# Reshaping a minibinder for a Larkinella NTF2 family protein

The target was a nuclear transport factor 2 (NTF2) family protein from Larkinella, or possibly one domain of it. Its binding site ran from the N-terminal segment along a helix and onto a neighbouring strand.

Target sequence: MKTTQIESLTDLTRKGTSIEFFSAYQERDIERMMALFDPNGEFWLMPLGPDPQGTIGELGRNFWTGVIGAFPDIDNTVDKVTADGDKIICNVALFGTQTADFAGITSKGLRFNSDHIFIFRFNEDDRITAVAIDWDHASFQHQLGA

The starting design was a 93-residue minibinder: GLSREEQEYIRELLDKIAFYVDYIRKNDRLSDIFIEILIDVLENVIDEIEDADDDDDDEEERELLDEAEDMLDFFEDVLRERRRRRRRRRRRR

Structure prediction before any mutation:
Amino acid sequence: MKTTQIESLTDLTRKGTSIEFFSAYQERDIERMMALFDPNGEFWLMPLGPDPQGTIGELGRNFWTGVIGAFPDIDNTVDKVTADGDKIICNVALFGTQTADFAGITSKGLRFNSDHIFIFRFNEDDRITAVAIDWDHASFQHQLGA
Amino acid sequence: GLSREEQEYIRELLDKIAFYVDYIRKNDRLSDIFIEILIDVLENVIDEIEDADDDDDDEEERELLDEAEDMLDFFEDVLRERRRRRRRRRRRR
């Protein structure tokens, strides 16, 4: 077929923004991570409940600061990036070594590697106004000795 | 040939992609999966321009094609070099 579908500029821009988040996370650069979001947007850790738990600017910042503090070598591999309406869905492996207590898990110096799904919702100005993150929390705890 | 509207859209798309050429040159940290997405977009742009070519003497279409081909070569070279470096590290035990 000679006719092919060219990626929309909107979808490409949003995919690039989503990738920038993970690039910033690899550098543990909390300010670069936070710059991509509307701070009043919704923050949802899906294994912890059926509803968003707070705002990106407060809960999101605190959560990622905690992760970076407890896993100072935190790193990721983005495996898939999919546009779906106003959302970008990223399949990402996160991994690191625990050096401090985190989320009620006593540090034993162990490593984790967990597949995560990040769902970024964008507004009409291509800013991220909601993030939902899913992972297997039981597996995460088990890998870390809990 | 491409319509004026199609040319303008492709121009905007290529300008967005050109940002990532500079990004890689500065820090070489852009993920392989996103580079593959950029390559797919460039291949589709090139195919669209070539499918619309009707021997018109359109300077803008030629410029768009040249830019897309140059950036495609750049991103393919980046991935090729990254894969070569990974193979060398695995062979060193």
């Amino acid at each position: 077929m000679k006719t092919t579908q060219i990626e929309s500029l909107t979808d490409l821009t949003r995919k690039g923004t989503s990738i920038e988040f993970f690039s910033a996370y690899q550098e543990r650069d909390i300010e670069r991570m936070m710059a991509l979001f509307d701070p009043n947007g919704e923050f949802w850790l899906m294994p912890l409940g059926p509803d968003p738990q707070g705002t990106i600017g407060e809960l999101g910042r605190n959560f990622w600061t905690g992760v970076i503090g407890a896993f100072p070598d935190i790193d990721n591999t983005v495996d898939k990036v999919t546009a779906d309406g106003d959302k970008i869905i990223c399949n990402v492996a996160l991994f690191g070594t625990q050096t401090a207590d985190f989320a009620g898990i006593t540090s034993k110096g162990l490593r984790f590697n967990s597949d995560h799904i990040f769902i970024f919702r964008f507004n009409e100005d291509d800013r991220i106004t909601a993030v939902a993150i899913d992972w297997d929390h039981a597996s995460f705890q088990h890998q870390l000795g809990a | 040939g491409l319509s004026r509207e199609e040319q303008e859209y492709i121009r905007e798309l290529l300008d967005k992609i050109a940002f990532y050429v500079d990004y890689i040159r500065k820090n070489d940290r852009l993920s392989d999966i996103f580079i593959e997405i950029l390559i797919d977009v460039l291949e589709n742009v090139i195919d669209e321009i070539e499918d619309a070519d009707d021997d018109d003497d359109d300077e803008e279409e030629r410029e768009l094609l040249d830019e897309a081909e140059d950036m495609l070569d750049f991103f393919e070279d980046v991935l090729r070099e990254r894969r070569r470096r990974r193979r060398r590290r695995r062979r060193r035990r």

The binder met the target with two helices and the loop between them. Each variant was made from the best design so far, called the baseline, and compared with it. All structures and effects on binding described here came from computation, not from experiment.

## The face over the target helix

F34Q ranked far lower than the starting design. In the binder's second helix, F34 had lain against target L12, K15, G16 and I19, where the glycine leaves room for a broad ring. The glutamine variant could not be placed reliably on the target, suggesting that a flexible, polar amide was a poor replacement for that ring.

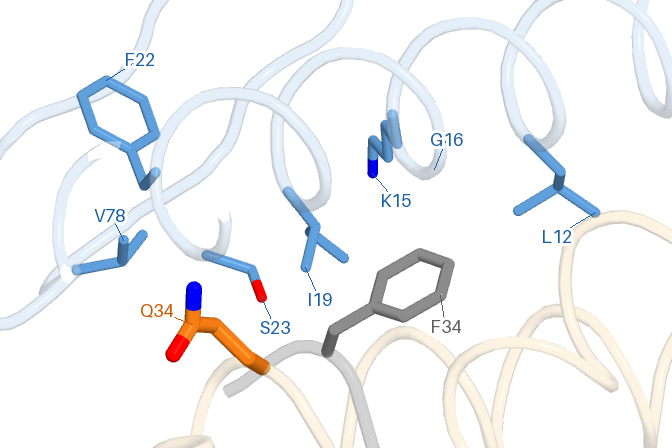
F34Q, with the old side chain in gray, the new one in orange, and target residues including L12, K15, G16 and I19 in blue. Here and below, any dashes link polar atoms that lie close in one sampled model; the description keeps to bonds found in a majority of the models.

L13F was predicted to bind more weakly. In the binder's first helix, L13 had touched target L9, whereas phenylalanine spread across I6, E7, S8, L9 and L12. Meanwhile, binder I17 lost target L12 and binder V41 lost target E7. The larger ring may have made its contacts at its neighbours' expense.

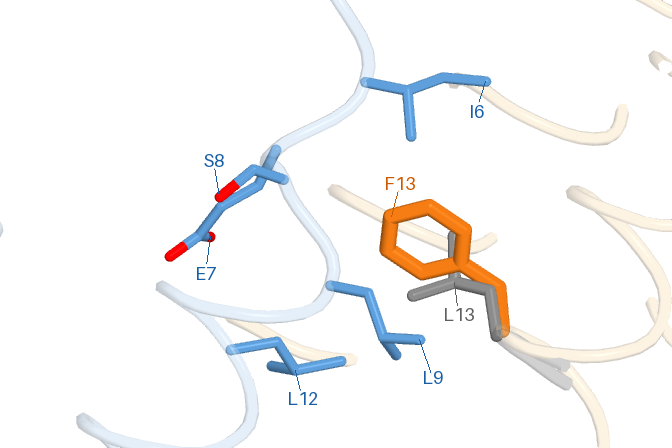
L13F beside target I6, E7, S8, L9 and L12.

## The connecting loop and second helix

S31M ranked far higher and became the baseline. The serine in the binder's loop had only grazed target I19. Methionine reached I19, F22, S23 and Q26 on the target helix and V78 on the strand, while binder I33 gained target D79 and K80. A long, flexible, nonpolar side chain probably filled space between helix and strand that serine had left open.

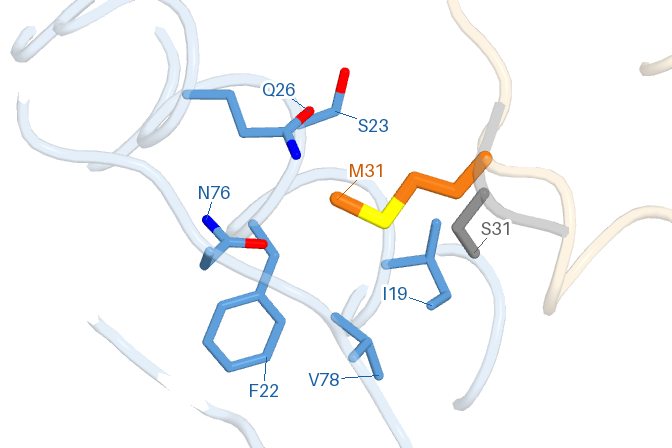
S31M among target I19, F22, S23, Q26, N76 and V78.

L38V/V41I was predicted to bind far more weakly than this new baseline. Shortening binder residue 38 removed its contact with target L12, while residue 41 switched from target E7 to L12. The binder shifted, losing its R29 salt bridge to target E27 and its M31 contact with target I19. Neither substitution could be blamed alone.

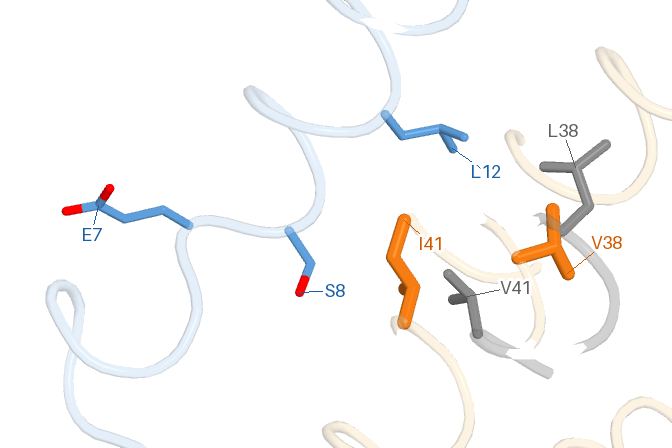
L38V/V41I near target E7, S8 and L12.

I33K/D47Q ranked about level with the baseline and was not kept. Binder I33 had rested on target V78, D79 and K80. Lysine, with its long hydrocarbon stem, lay against I19, V78 and D79 and hydrogen-bonded to the D79 backbone. Binder residue 47 made no lasting contact in either form. Elsewhere, binder I37 gained target V81, and binder Y23 lost its hydrogen bond to target E20.

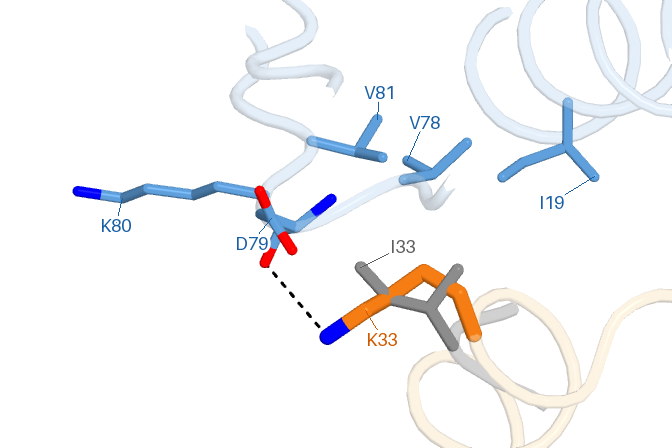
I33K with target I19, V78, D79, K80 and V81.

E48K left predicted binding essentially unchanged. The binder's glutamate had leaned on target I6, and lysine kept that contact while adding T4. Since reversing the charge made little difference, the contact probably depended on the carbon portion of the side chain.

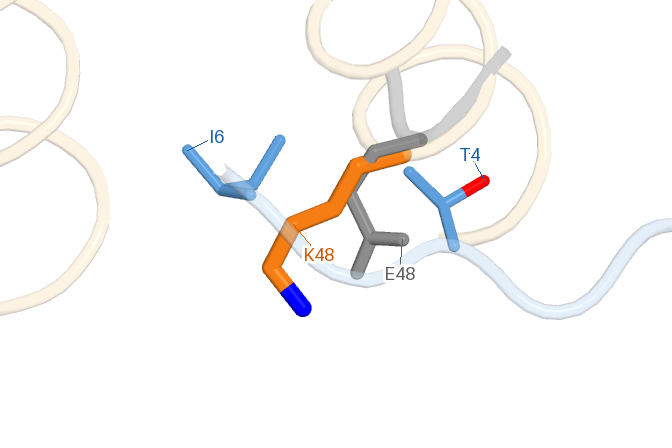
E48K next to target T4 and I6.

D47N also ranked about the same. Neither aspartate nor asparagine at this second-helix position engaged the target steadily, which may explain why removing the negative charge had so little effect.

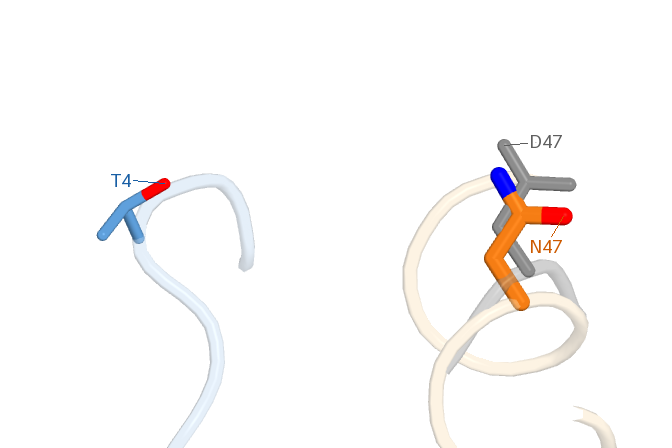
D47N shown with target T4.

L30H ranked far lower. The leucine in the binder's loop had made no stable target contact, whereas histidine touched target F22, S23, Q26 and V78 and hydrogen-bonded to N76. Binder K16 and D28 gained hydrogen bonds to target T13 and S23, but binder I17 lost target L12 and the R29 salt bridge broke. Histidine may have crowded the patch already occupied by binder M31. New contacts alone did not make a better design.

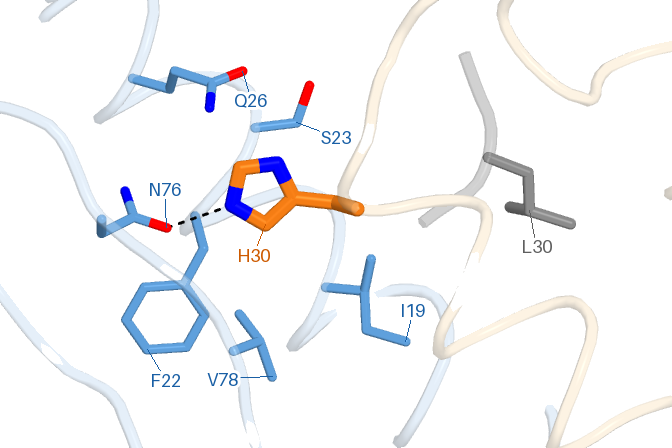
L30H near target F22, S23, Q26, N76 and V78, with the old binder laid onto the new pose.

## Around target L9, L12 and G16

L13F/D47N was expected to bind more weakly than the baseline, which still carried only S31M. Phenylalanine again extended beyond target L9 to I6, E7, S8 and L12, and binder residue 47 stayed unengaged. Hydrogen bonds from binder Y9 to the target E7 backbone and from binder Y23 to target E20 disappeared. Given the earlier single substitutions, L13F was the likely cause.

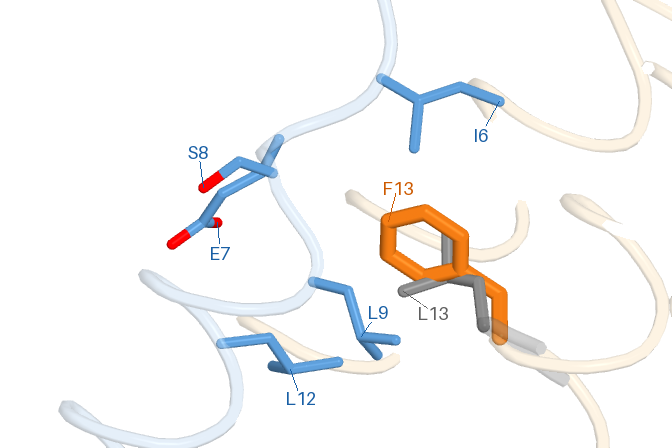
L13F against target I6, E7, S8, L9 and L12.

F34V/L38Y ranked far lower. Binder F34 had covered the target helix from L12 to I19, with binder L38 also touching L12. The variant shrank one side chain and enlarged the other, and no dependable binding arrangement emerged. There were therefore no new contacts to interpret, and the two effects could not be separated.

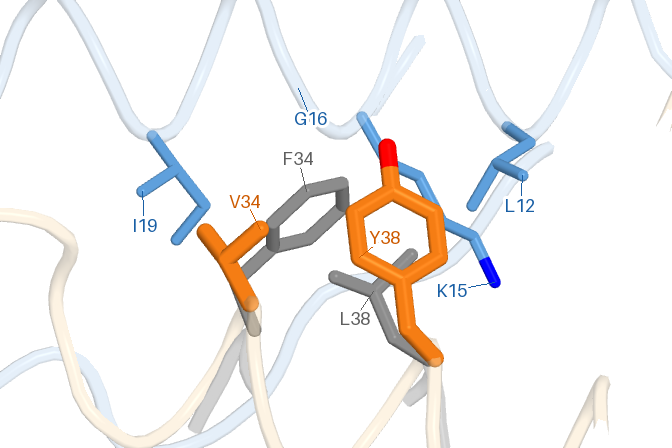
F34V/L38Y laid onto the earlier design's pose, with target L12, K15, G16 and I19.

F34H was predicted to bind about as tightly as the baseline and was not adopted. Histidine retained target G16 and I19 but gave up L12 and K15. Among other changes, binder K16 gained a hydrogen bond to target T13, while binder I17 lost target L12. Compared with glutamine, the result suggested that a flat aromatic ring mattered here, even a fairly polar one.

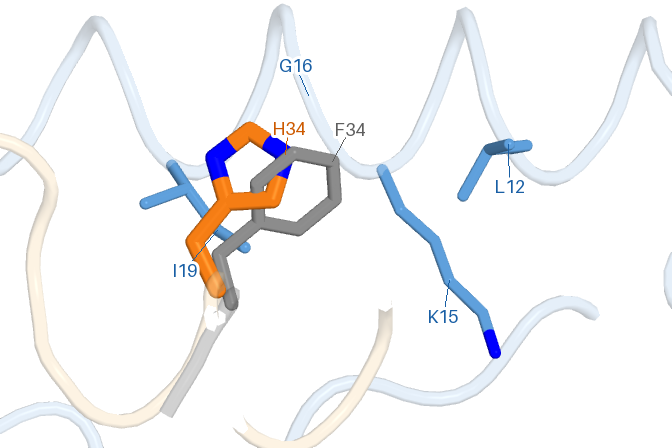
F34H over target L12, K15, G16 and I19.

With Y20E, predicted binding became far weaker. The tyrosine in the binder's first helix had only brushed target G16, and glutamate found no steady partner. Binder M31 lost target Q26 and V78, and binder I17 lost target L12, although binder K16 and I33 gained contacts. The tyrosine may have supported the surrounding packing in a way that a charged side chain could not.

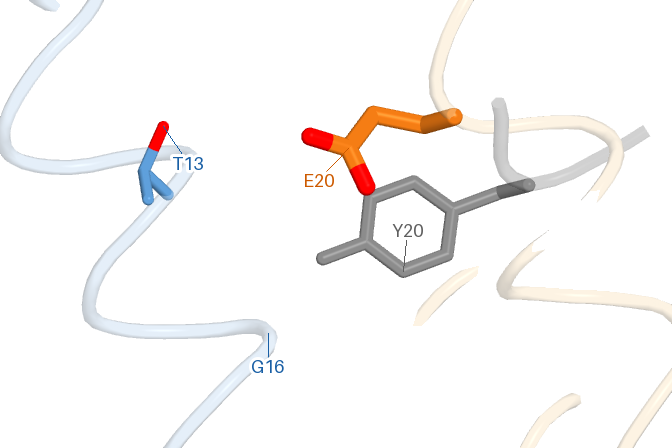
Y20E near target T13 and G16.

## The edges of the interface

R29W made no appreciable difference to the ranking. The arginine in the binder's loop had formed a salt bridge with target E27, but also sat near the positive charge of target R32. Tryptophan merely skimmed target S23 and Q26. Losing an attraction and a repulsion together may have balanced out.

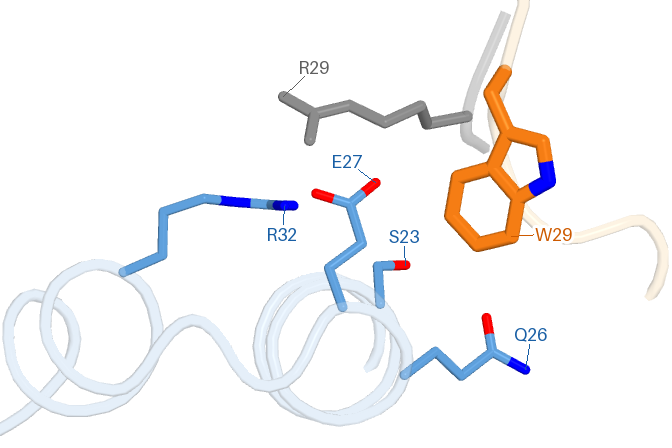
R29W with target S23, Q26, E27 and R32.

E48R ranked alongside the baseline. Arginine rested on target I6 just as glutamate had, reinforcing the impression that the sign of the charge at binder position 48 mattered little.

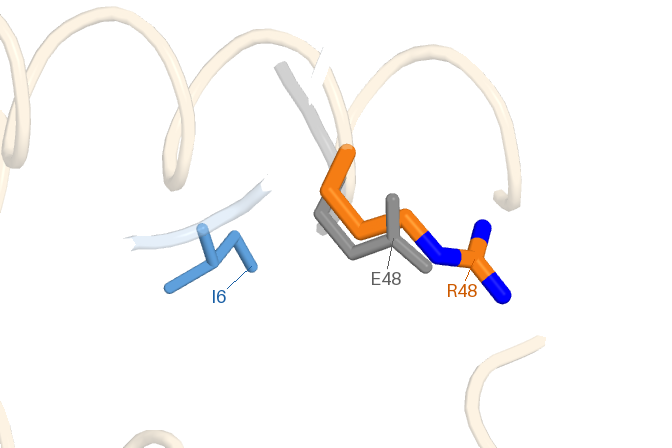
E48R beside target I6.

I33V left modelled binding much the same. The shorter side chain kept target V78 but no longer reached D79 or K80, and binder Y23 lost its hydrogen bond to target E20. Isoleucine, lysine and valine had all touched V78, so modest packing against the strand appeared sufficient. The baseline remained the S31M design.

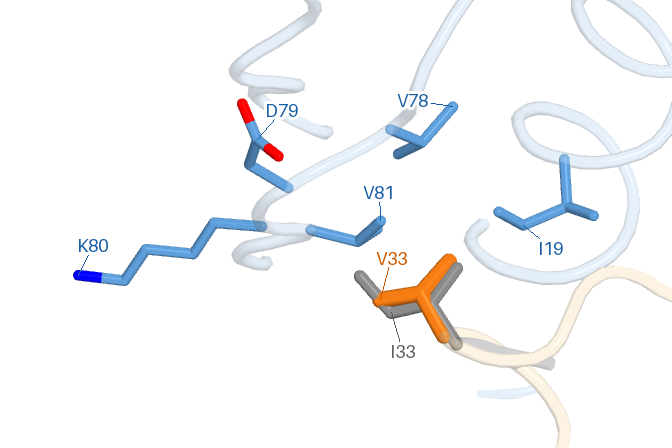
I33V with target I19, V78, D79, K80 and V81.

## The target's N-terminal segment and adjoining helix

R29K/E48V was predicted to bind more tightly and became the baseline. Lysine preserved the salt bridge to target E27 without arginine's close approach to target R32. Valine kept target I6 and added K2. Binder E6 also gained packing and a backbone hydrogen bond with target K2, and binder Y9 gained target T3, although binder V41 lost target E7. Reduced repulsion, a closer fit to the N-terminal segment, or both could have helped, but neither substitution was tested alone.

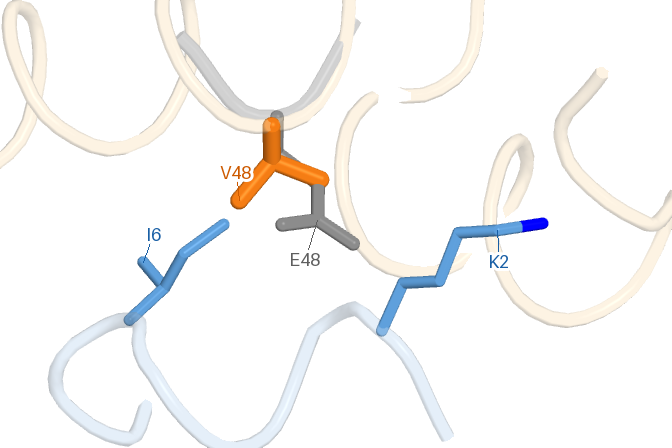
E48V next to target K2 and I6.

E6I/A52Q ranked lower than the updated baseline. Binder E6 had lain against target M1, K2 and T3 and hydrogen-bonded to the K2 backbone, while binder A52 had touched K2. Neither replacement held a steady contact, and binder Y9 and I10 lost target T3. Isoleucine's side chain cannot form hydrogen bonds and glutamine needs more room than alanine, so either could have loosened this end of the interface.

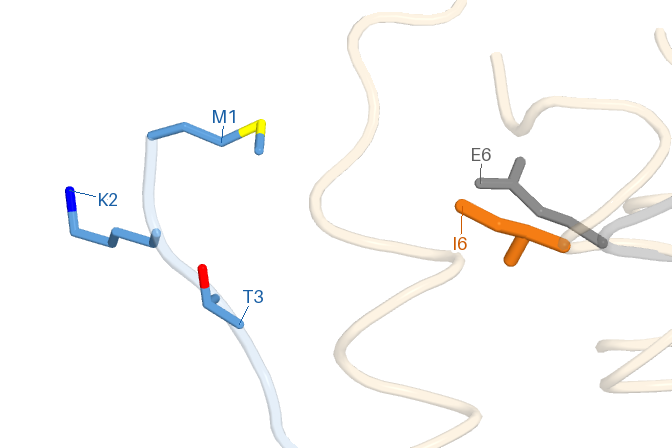
E6I near target M1, K2 and T3.

L38W was predicted to bind far more weakly. Tryptophan touched target L12 as leucine had, but binder I17, M31 and I33 lost target L12, Q26 and D79, respectively. Binder Y9 and E12 gained packing on target L9. The bulky ring probably disturbed the fit well beyond its own position.

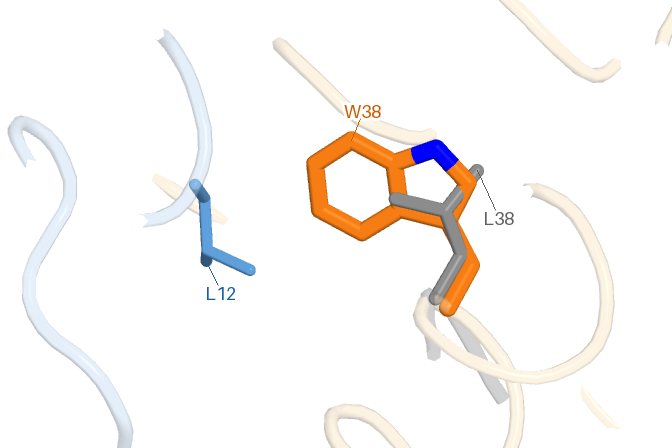
L38W against target L12.

## The interface as a whole

The best design carried R29K/S31M/E48V and ranked far higher than the start, with a confidently predicted interface.

Final sequence: GLSREEQEYIRELLDKIAFYVDYIRKNDKLMDIFIEILIDVLENVIDVIEDADDDDDDEEERELLDEAEDMLDFFEDVLRERRRRRRRRRRRR

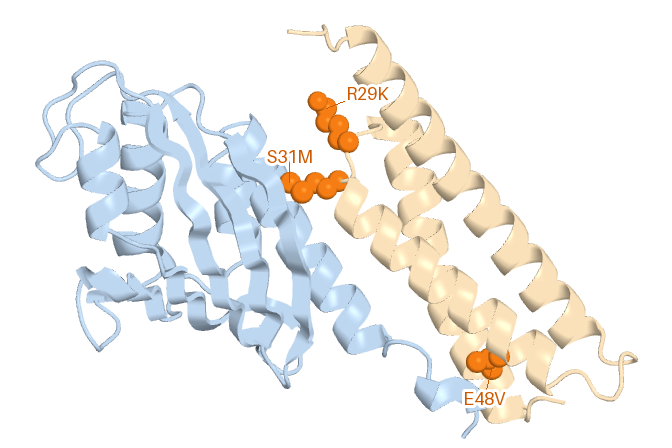
The final complex, with the target in pale blue, the binder in pale orange, and the side chains changed by R29K/S31M/E48V as orange spheres.

The predictions favored a long, nonpolar side chain at binder position 31, where methionine linked target I19, F22, S23 and Q26 with V78. They also favored an aromatic ring at binder position 34 over target G16 and I19, and leucines at binder positions 13 and 38 against target L9 and L12. Binder Y20 was worth keeping despite its slight direct contact. At the edges, the preferred binder paired K29, facing target E27, with V48, facing target K2 and I6, and retained E6 and A52 beside the target's N-terminus. Binder positions 33 and 47 tolerated the replacements tried.

The predictions argued against larger aromatic side chains at binder positions 13 and 38, glutamine at 34, glutamate at 20 and histidine at 30. Overall, they favored filling open space between the target's helix and strand while preserving the packing already in place.